# Side-chain replacements in a nanobody against a winged helix-turn-helix regulator

The target was a winged helix-turn-helix transcriptional regulator from Campylobacterales.

Target sequence: MEKLVQTAKILSDINRVKILGLMQREKELCVCEICDTLKLSQPLVSRHLKQMREADLVETSQSGKWVIYKLKPNNTIDCFLKELQKSIQELPQIISCQKI

Starting nanobody, numbered sequentially along the chain: EVQLVESGGGLVQAGESLRLSCAASGSDLSISRWGWYRQPPGKQREGVAAIRYSGITEYAESVKGRFAISKANAKNTVYLQMNSLRPEDTAVYYCKVWSRGREYWGQGTQVTVSS

Structure prediction before any mutation:
């Protein structure tokens, strides 16, 4: 019961839902790509990502000097992600910070 | 883990074309981005082209209009079509993938362009 409420609270914010959608579409993102693409400040995005990580919705890894975020497998949100998939093309085209 | 095998390199004359391939194999392949890099003789490795899972491409300025990156998701394979080759394109070409938050490199394939 408590885990469902925590997940619902995370999913109740439009910016966190947009971040989930970008991760579903792109598979992996860094903080700067999220900031530039959604036109959000880095402190705000970092706070959202921390909340999402603490709720077991995203995980991190290191790629060179970059911290990379991706969706963590989570059965609780599978149906939500399927519904979100229908709208991911409405999200802005990614602005890449990790240049070639 | 992810293993990469590049192929398609060789010796060609200026103005000719080559197509490089890079096949990924291993368990739990979840590739978010593919890239081609090259190391010219006596120089540092430099980026050539990349393609994201979504299909968005990026090219080094020196190869725009001549090189095209593409992928075949069903085959876990990325390609680099290199047209109008020049002697300055001579390099060892490396495939790189980003998978599950890690970077994997191929062993490289030699491309030599003679005048």
């Amino acid at each position: 019961m408590e885990k469902l409420v925590q997940t619902a609270k995370i999913l109740s914010d439009i910016n966190r839902v947009k971040i989930l959608g970008l991760m579903q579409r792109e598979k992996e993102l860094c903080v700067c790509e999220i900031c530039d693409t959604l036109k959000l400040s880095q402190p705000l995005v970092s706070r959202h990502l921390k909340q999402m990580r603490e709720a077991d919705l995203v995980e991190t890894s290191q790629s060179g000097k970059w911290v990379i975020y991706k969706l963590k497998p989570n059965n609780t949100i599978d149906c939500f992600l399927k519904e979100l998939q229908k709208s991911i093309q409405e999200l802005p085209q990614i602005i890449s910070c990790q240049k070639i | 883990e992810v293993q990469l095998v590049e192929s398609g390199g060789g010796l060609v004359q200026a103005g000719e074309s080559l197509r490089l391939s890079c096949a990924a194999s291993g368990s739990d392949l979840s590739i978010s981005r593919w890239g081609w890099y090259r190391q010219p003789p006596g120089k540092q490795r430099e980026g050539v082209a990349a393609i994201r899972y979504s299909g968005i491409t990026e090219y080094a300025e020196s190869v725009k209009g001549r090189f095209a990156i593409s992928k075949a998701n069903a085959k876990n394979t990325v390609y680099l079509q290199m047209n109008s080759l020049r002697p300055e394109d001579t390099a060892v070409y490396y495939c790189k993938v980003w998978s599950r938050g890690r970077e994997y490199w191929g062993q490289g394939t030699q491309v030599t362009v003679s005048s």

All complexes were modeled, and the binding outcomes drawn from them were predictions rather than measurements.

(1) With S54->T in place, the target was predicted to be engaged worse than by the starting design, which served as the first template. The replacement added a methyl group beside a hydroxyl in CDR2. Neither nanobody could be placed reliably on the target, so no contact explained the decline, and serine was retained.

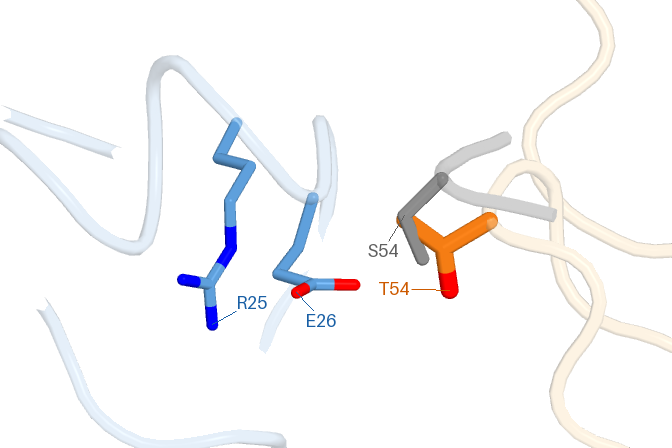
Binder replacement S54->T near target R25 and E26, with the old side chain in gray, the new one in orange and target residues in blue. These views use one predicted model apiece and draw its polar contacts as dashes; the text goes by what most predictions agree on, which may be fewer bonds.

(2) In the variant carrying S30->D, R52->P and G101->L, predicted engagement with the target faded. It added an acid to CDR1, exchanged a positive charge for a rigid ring in CDR2 and put a bulky side chain on a flexible CDR3 position. The binding mode remained unresolved, leaving the cause unknown, and the template was unchanged.

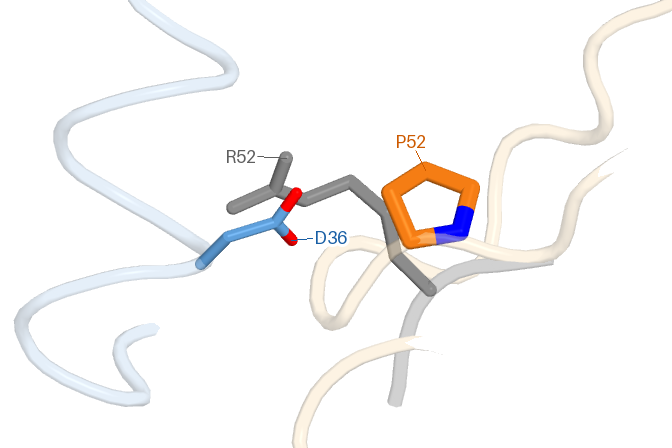
Binder replacement R52->P near target D36, with the old binder laid onto the new pose.

(3) R100->F yielded a binder expected to grip the target far more firmly than the template. A well-defined complex now appeared, in which the backbone of F100 in CDR3 hydrogen-bonded to target E28 and S61. The phenylalanine also lay against target strand residues E59, T60, S61 and K70. A flat, uncharged ring probably suited this surface better than a flexible arginine, whose charge might also have been unwelcome near the target's K70. This variant became the template.

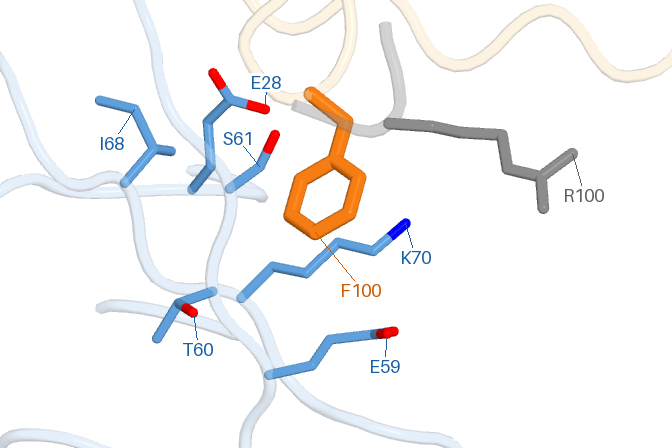
Binder replacement R100->F with target E28, E59, T60, S61, I68 and K70.

(4) According to the prediction, S32->G made the binder worse at holding the target. In CDR1, serine had rested against target E28 and hydrogen-bonded to it, whereas glycine kept no stable contact. New packing appeared between binder I31 and target K27, and between binder W98 and target I68 and Q98. In this template, those gains apparently did not offset the missing hydroxyl or a looser loop, and the replacement was dropped.

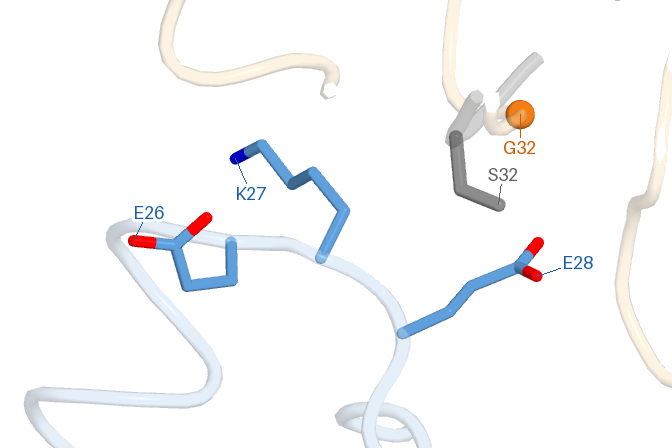
Binder replacement S32->G beside target E26, K27 and E28.

(5) Under A50->L, W98->H and F100->L, computed binding was far worse. Binder A50 had only grazed target I100, and binder W98 had lacked a steady partner, but F100 had been seated on the target's strands. The variant no longer adopted a dependable pose. Loss of the aromatic ring at position 100 was a plausible cause, although it could not be separated from the other replacements. None was kept.

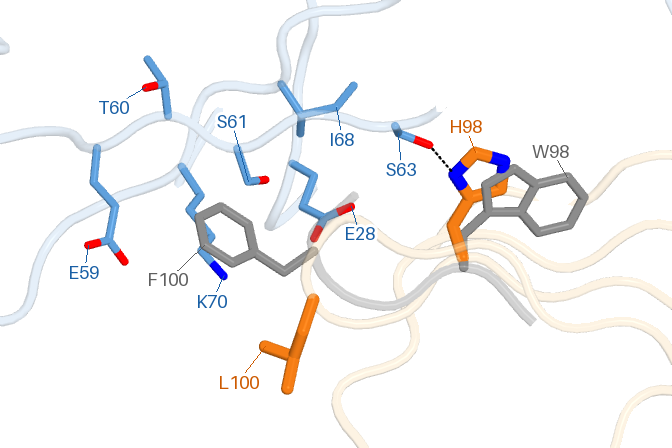
Binder replacements F100->L and W98->H with target E28, E59, T60, S61, S63, I68 and K70.

(6) With I56->A, E58->Q and W98->E in place, the modeled target was engaged better than by the template. At binder position 56, packing against target Q93 gave way to a glancing contact with I94. Binder E58 had lain against target K99 and I100 and hydrogen-bonded to the I100 backbone; glutamine still met I100 but bonded to the backbone of target Q98. Binder position 98 had no persistent contact before or after, while binder S54 gained packing against target E26.

Unlike a carboxylate, an amide can donate hydrogen bonds as well as accept them, which may have suited the backbone of the target's tail. No single replacement could be credited, and all three entered the template.

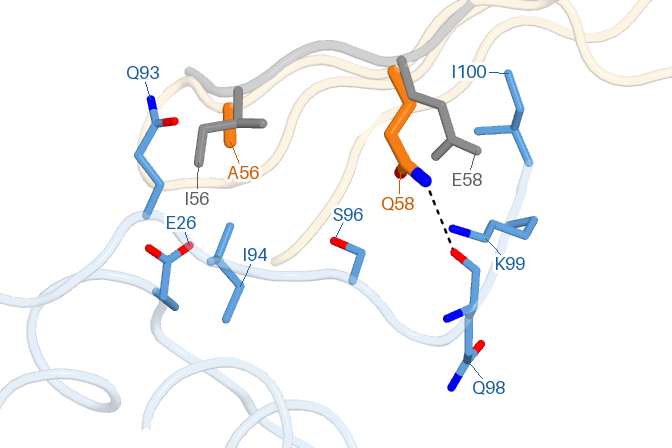
Binder replacements E58->Q and I56->A with target E26, Q93, I94, S96, Q98, K99 and I100.

(7) The F100->D variant's predicted engagement with the target weakened. Aspartate kept the backbone hydrogen bond to target E28 and formed a salt bridge with target K70, but it lost the bond to S61 and the ring's broad packing. It also brought a negative charge close to E28, and binder S54 lost its packing against target E26. The salt bridge appeared to be poor compensation for this repulsion and the uncovered surface, and phenylalanine stayed.

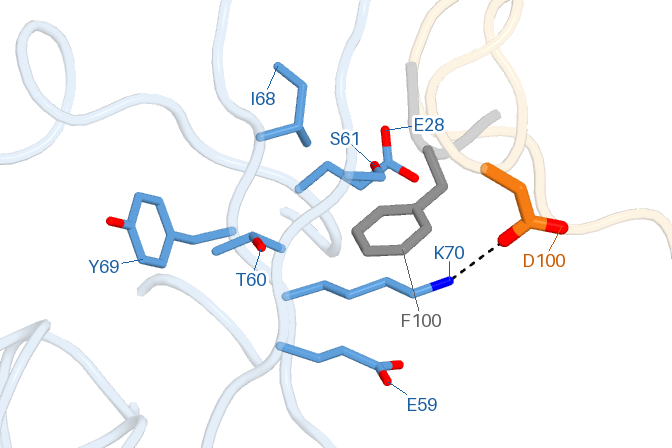
Binder replacement F100->D with target E28, E59, T60, S61, I68, Y69 and K70.

(8) Y59->P yielded a binder computed to grip the target far less firmly than the template. The tyrosine had only brushed target I100, and proline made no lasting contact. Elsewhere, however, binder S54 lost its packing against target E26, as did binder Q58 against target I100. Proline restricts the backbone and lacks an amide hydrogen, so it may have distorted the segment that positioned these CDR2 residues. It was not carried forward.

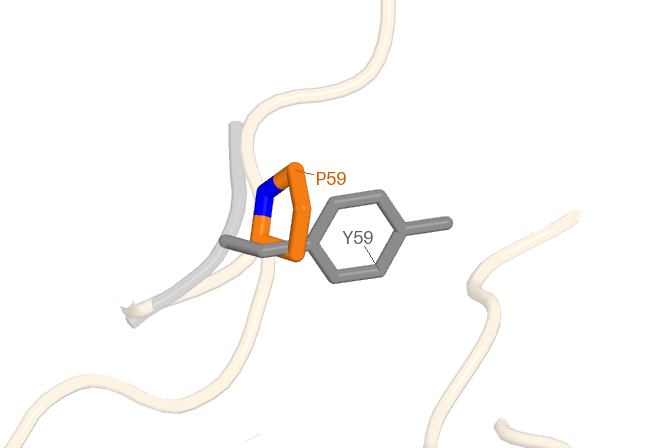
Binder replacement Y59->P, with the old binder laid onto the new pose and no target residue near enough to draw.

(9) According to the prediction, R52->L, Y59->F and F100->Y made the binder far worse at holding the target. Binder R52 had formed salt bridges with target E26 and E33, hydrogen-bonded to S96 and the E28 backbone, and rested against I94. Leucine could supply none of those polar interactions. The other replacements removed a hydroxyl at the peripheral position 59 and added one to the closely packed ring at 100. No credible complex remained. Removing arginine from an acidic site was a likely contributor, but it was not tested alone. The template was retained.

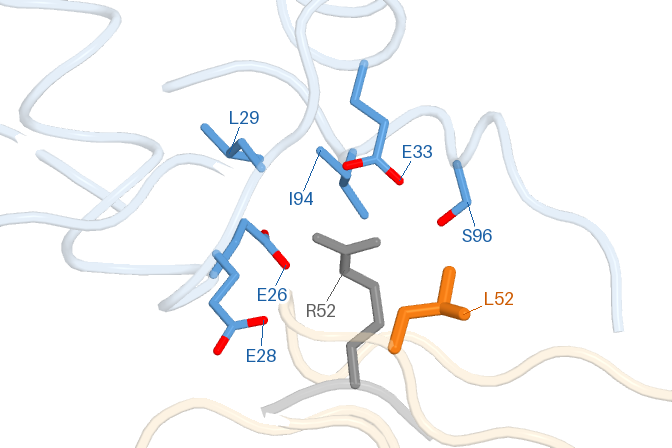
Binder replacement R52->L with target E26, E28, L29, E33, I94 and S96, the variant laid onto the earlier design's pose.

(10) Under Y59->H, S99->A and G101->L, predicted binding was far worse. All three original residues had made only light contacts: Y59 with target I100, S99 with target E28, and G101 with target E28, S61, Q62, S63 and I68. The variant could not be positioned with confidence. Leucine may have crowded the space around the glycine or altered the loop carrying F100, although the combined change left this unproven. All three were discarded.

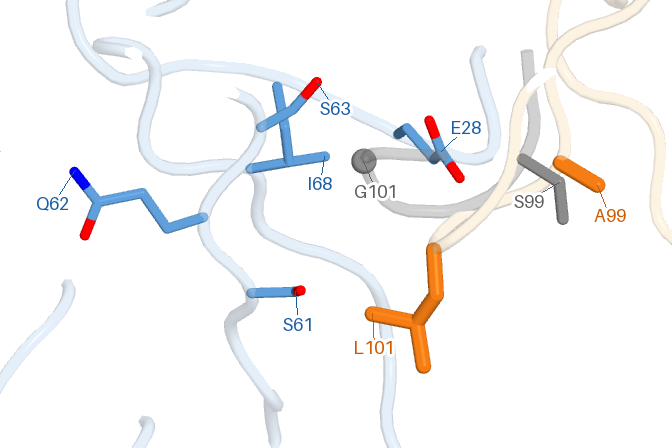
Binder replacements G101->L and S99->A with target E28, S61, Q62, S63 and I68.

(11) With Y53->H, Q58->L and S99->Y in place, the target was expected to be engaged worse than by the template. Histidine kept the tyrosine's contact with target K27 but not with E26. Leucine still lay against target I100 but lacked the amide that had bonded to the backbone of target Q98. The new Y99 hydrogen-bonded to target K70, while binder R52 lost its bond to target S96 and binder S54 its packing against target E26. The losses across CDR2 seemed to outweigh the gain in CDR3, and the template stood.

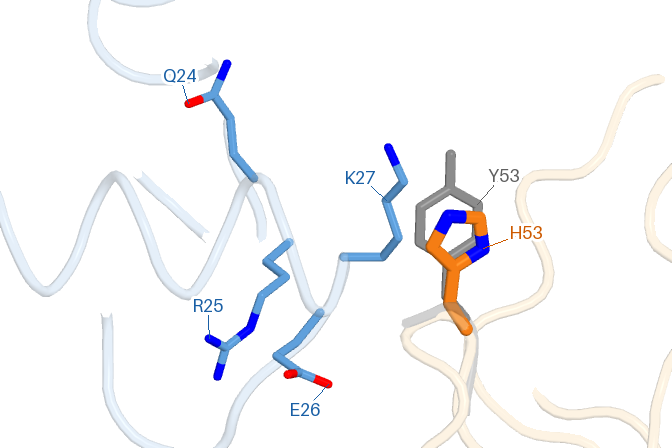
Binder replacement Y53->H beside target Q24, R25, E26 and K27.

(12) The Y53->N variant's predicted engagement with the target intensified. Asparagine preserved the packing against target E26 and K27 and added a hydrogen bond to the backbone of target R25. Binder S54 exchanged its packing against E26 for a backbone hydrogen bond, binder R33 bonded to target Q98, and binder A56 settled against target Q93. The salt bridge between binder R52 and target E26 was lost in this model. A short amide probably fitted the exposed backbone at the end of the target helix better than a ring did. This variant became the template.

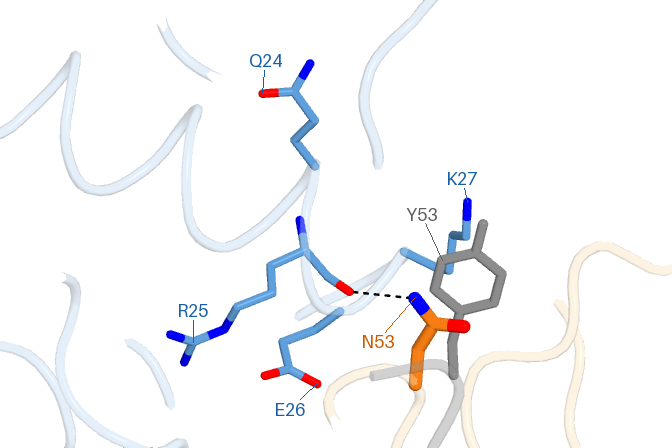
Binder replacement Y53->N beside target Q24, R25, E26 and K27.

(13) S32->Y, N53->Q and E98->S yielded a binder predicted to grip the target far less firmly than the template. Tyrosine lay against target K27 and E28 without the serine's hydrogen bond. Glutamine retained target K27 but lost E26 and the bond to the R25 backbone, and binder position 98 gave up a faint contact with target Q98. Binder S54 and A56 also lost their links to target E26 and Q93.

Salt bridges from binder R33 to target E33 and binder R52 to target E26 did not compensate, nor did packing of binder A50 against target I100. The larger residues at 32 and 53 may have disturbed the fit at the helix end, but neither was isolated. The variant was set aside.

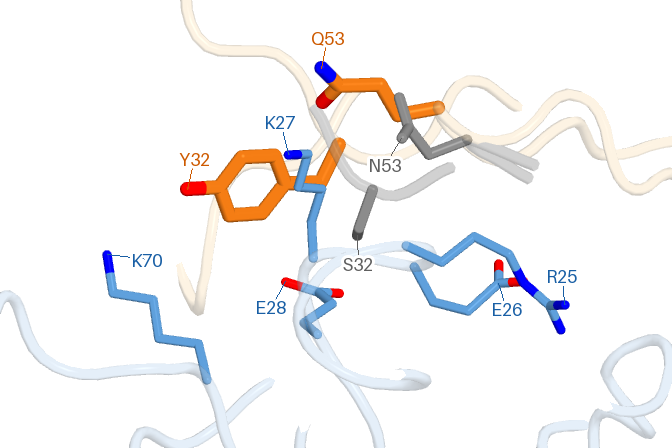
Binder replacements S32->Y and N53->Q with target R25, E26, K27, E28 and K70.

(14) According to the prediction, S32->G made the current template about equally good at holding the target. The hydrogen bond and packing with target E28 again disappeared, leaving glycine to skim E26, K27 and E28. Binder F100 gained contact with target Y69, and binder R33 lost its bond to target Q98. The contrast with variant 4 suggested that the intervening replacements had made the serine dispensable. The template was left as it was.

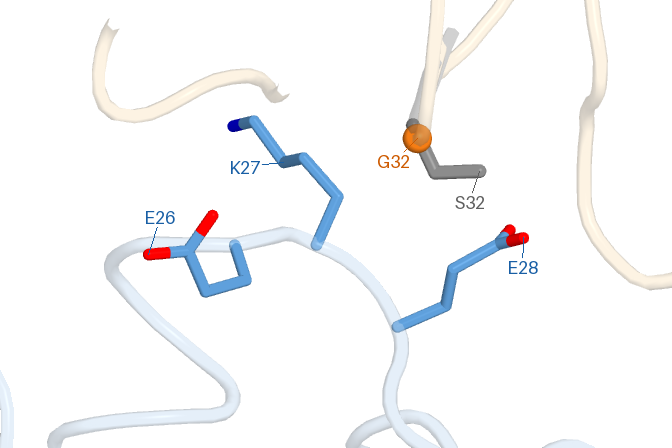
Binder replacement S32->G with target E26, K27 and E28.

(15) Under S30->D, computed binding was essentially unaffected. Serine and aspartate each made only marginal contact with target K27, and no salt bridge formed despite the opposite charges. This CDR1 position probably lay too far toward the solvent for the charge to matter, and the replacement was not adopted.

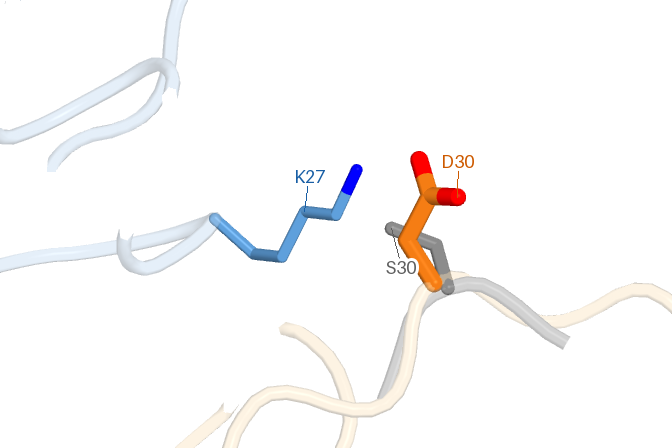
Binder replacement S30->D near target K27.

(16) With S32->G, Y59->K and E98->Q in place, the target was predicted to be engaged better than by the template. Glycine again traded the bond to target E28 for light contacts, and lysine, like tyrosine, merely grazed target I100. At binder position 98, a faint contact became a hydrogen bond to the target's own Q98, while binder Q58 stopped packing against target I100. The new bond between glutamines offered a plausible explanation, as S32->G alone had been neutral, but a contribution from the lysine could not be excluded. All three replacements entered the template.

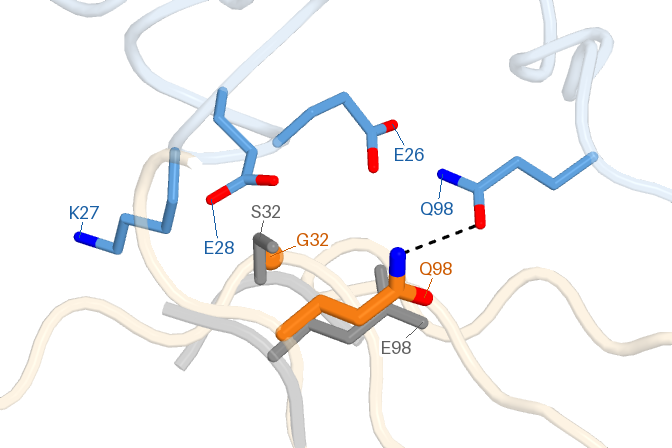
Binder replacements S32->G and E98->Q with target E26, K27, E28 and Q98.

(17) The Q98->R variant's modeled engagement with the target faded sharply. Arginine kept a hydrogen bond to target Q98, added one to target S63, and packed against target E28 in a salt bridge. Binder R33 also bonded to the backbone of target K99, and binder Y37 and Q58 met target I100. However, binder F100 lost its backbone bond to target E28, binder R52 its bond to target S96, and binder A56 its contact with target Q93. The long cation may have competed for E28 and displaced more valuable interactions. Glutamine was retained.

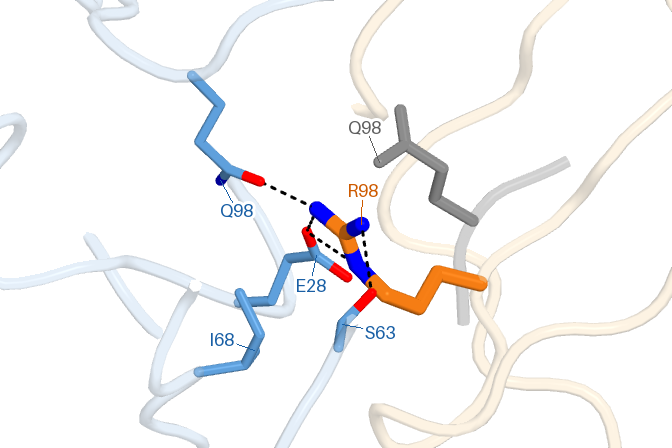
Binder replacement Q98->R with target E28, S63, I68 and Q98.

The best design overall was variant 16, which had a confidently modeled interface and was predicted to bind far better than the starting nanobody. It differed from the start by S32->G, Y53->N, I56->A, E58->Q, Y59->K, W98->Q and R100->F.

Final sequence: EVQLVESGGGLVQAGESLRLSCAASGSDLSIGRWGWYRQPPGKQREGVAAIRNSGATQKAESVKGRFAISKANAKNTVYLQMNSLRPEDTAVYYCKVQSFGREYWGQGTQVTVSS

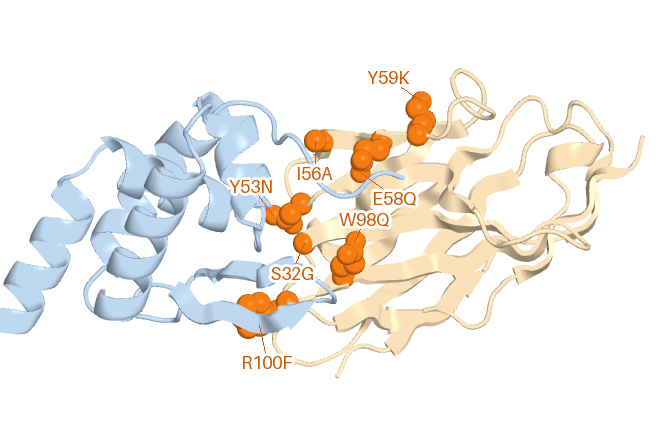
The whole final complex, with the target in pale blue, the binder in pale orange and side chains that differ from the start as orange spheres.

The predictions favored an interface carried by CDR3 and CDR2. In CDR3, they favored phenylalanine at 100, covering the target's strands while its backbone bonded to target E28 and S61, and a neutral amide at 98 facing target Q98. In CDR2, the final model had R52 bridging target E26 and E33, the short amide of N53 reaching the backbone of target R25, and the small, polar S54 bonding to target E26. A small residue at 56 and glutamine at 58 met the target's tail, although support for these and for position 98 came largely from combined replacements.

The predictions disfavored aspartate at binder position 100, arginine at 98 and proline at 59. Combinations that removed R52, replaced F100, put leucine at 101 or enlarged both 32 and 53 also fared poorly, whereas aspartate at 30 and, in the later templates, glycine at 32 were tolerated. Added salt bridges did not improve predicted binding when they came at the expense of aromatic packing or backbone hydrogen bonds.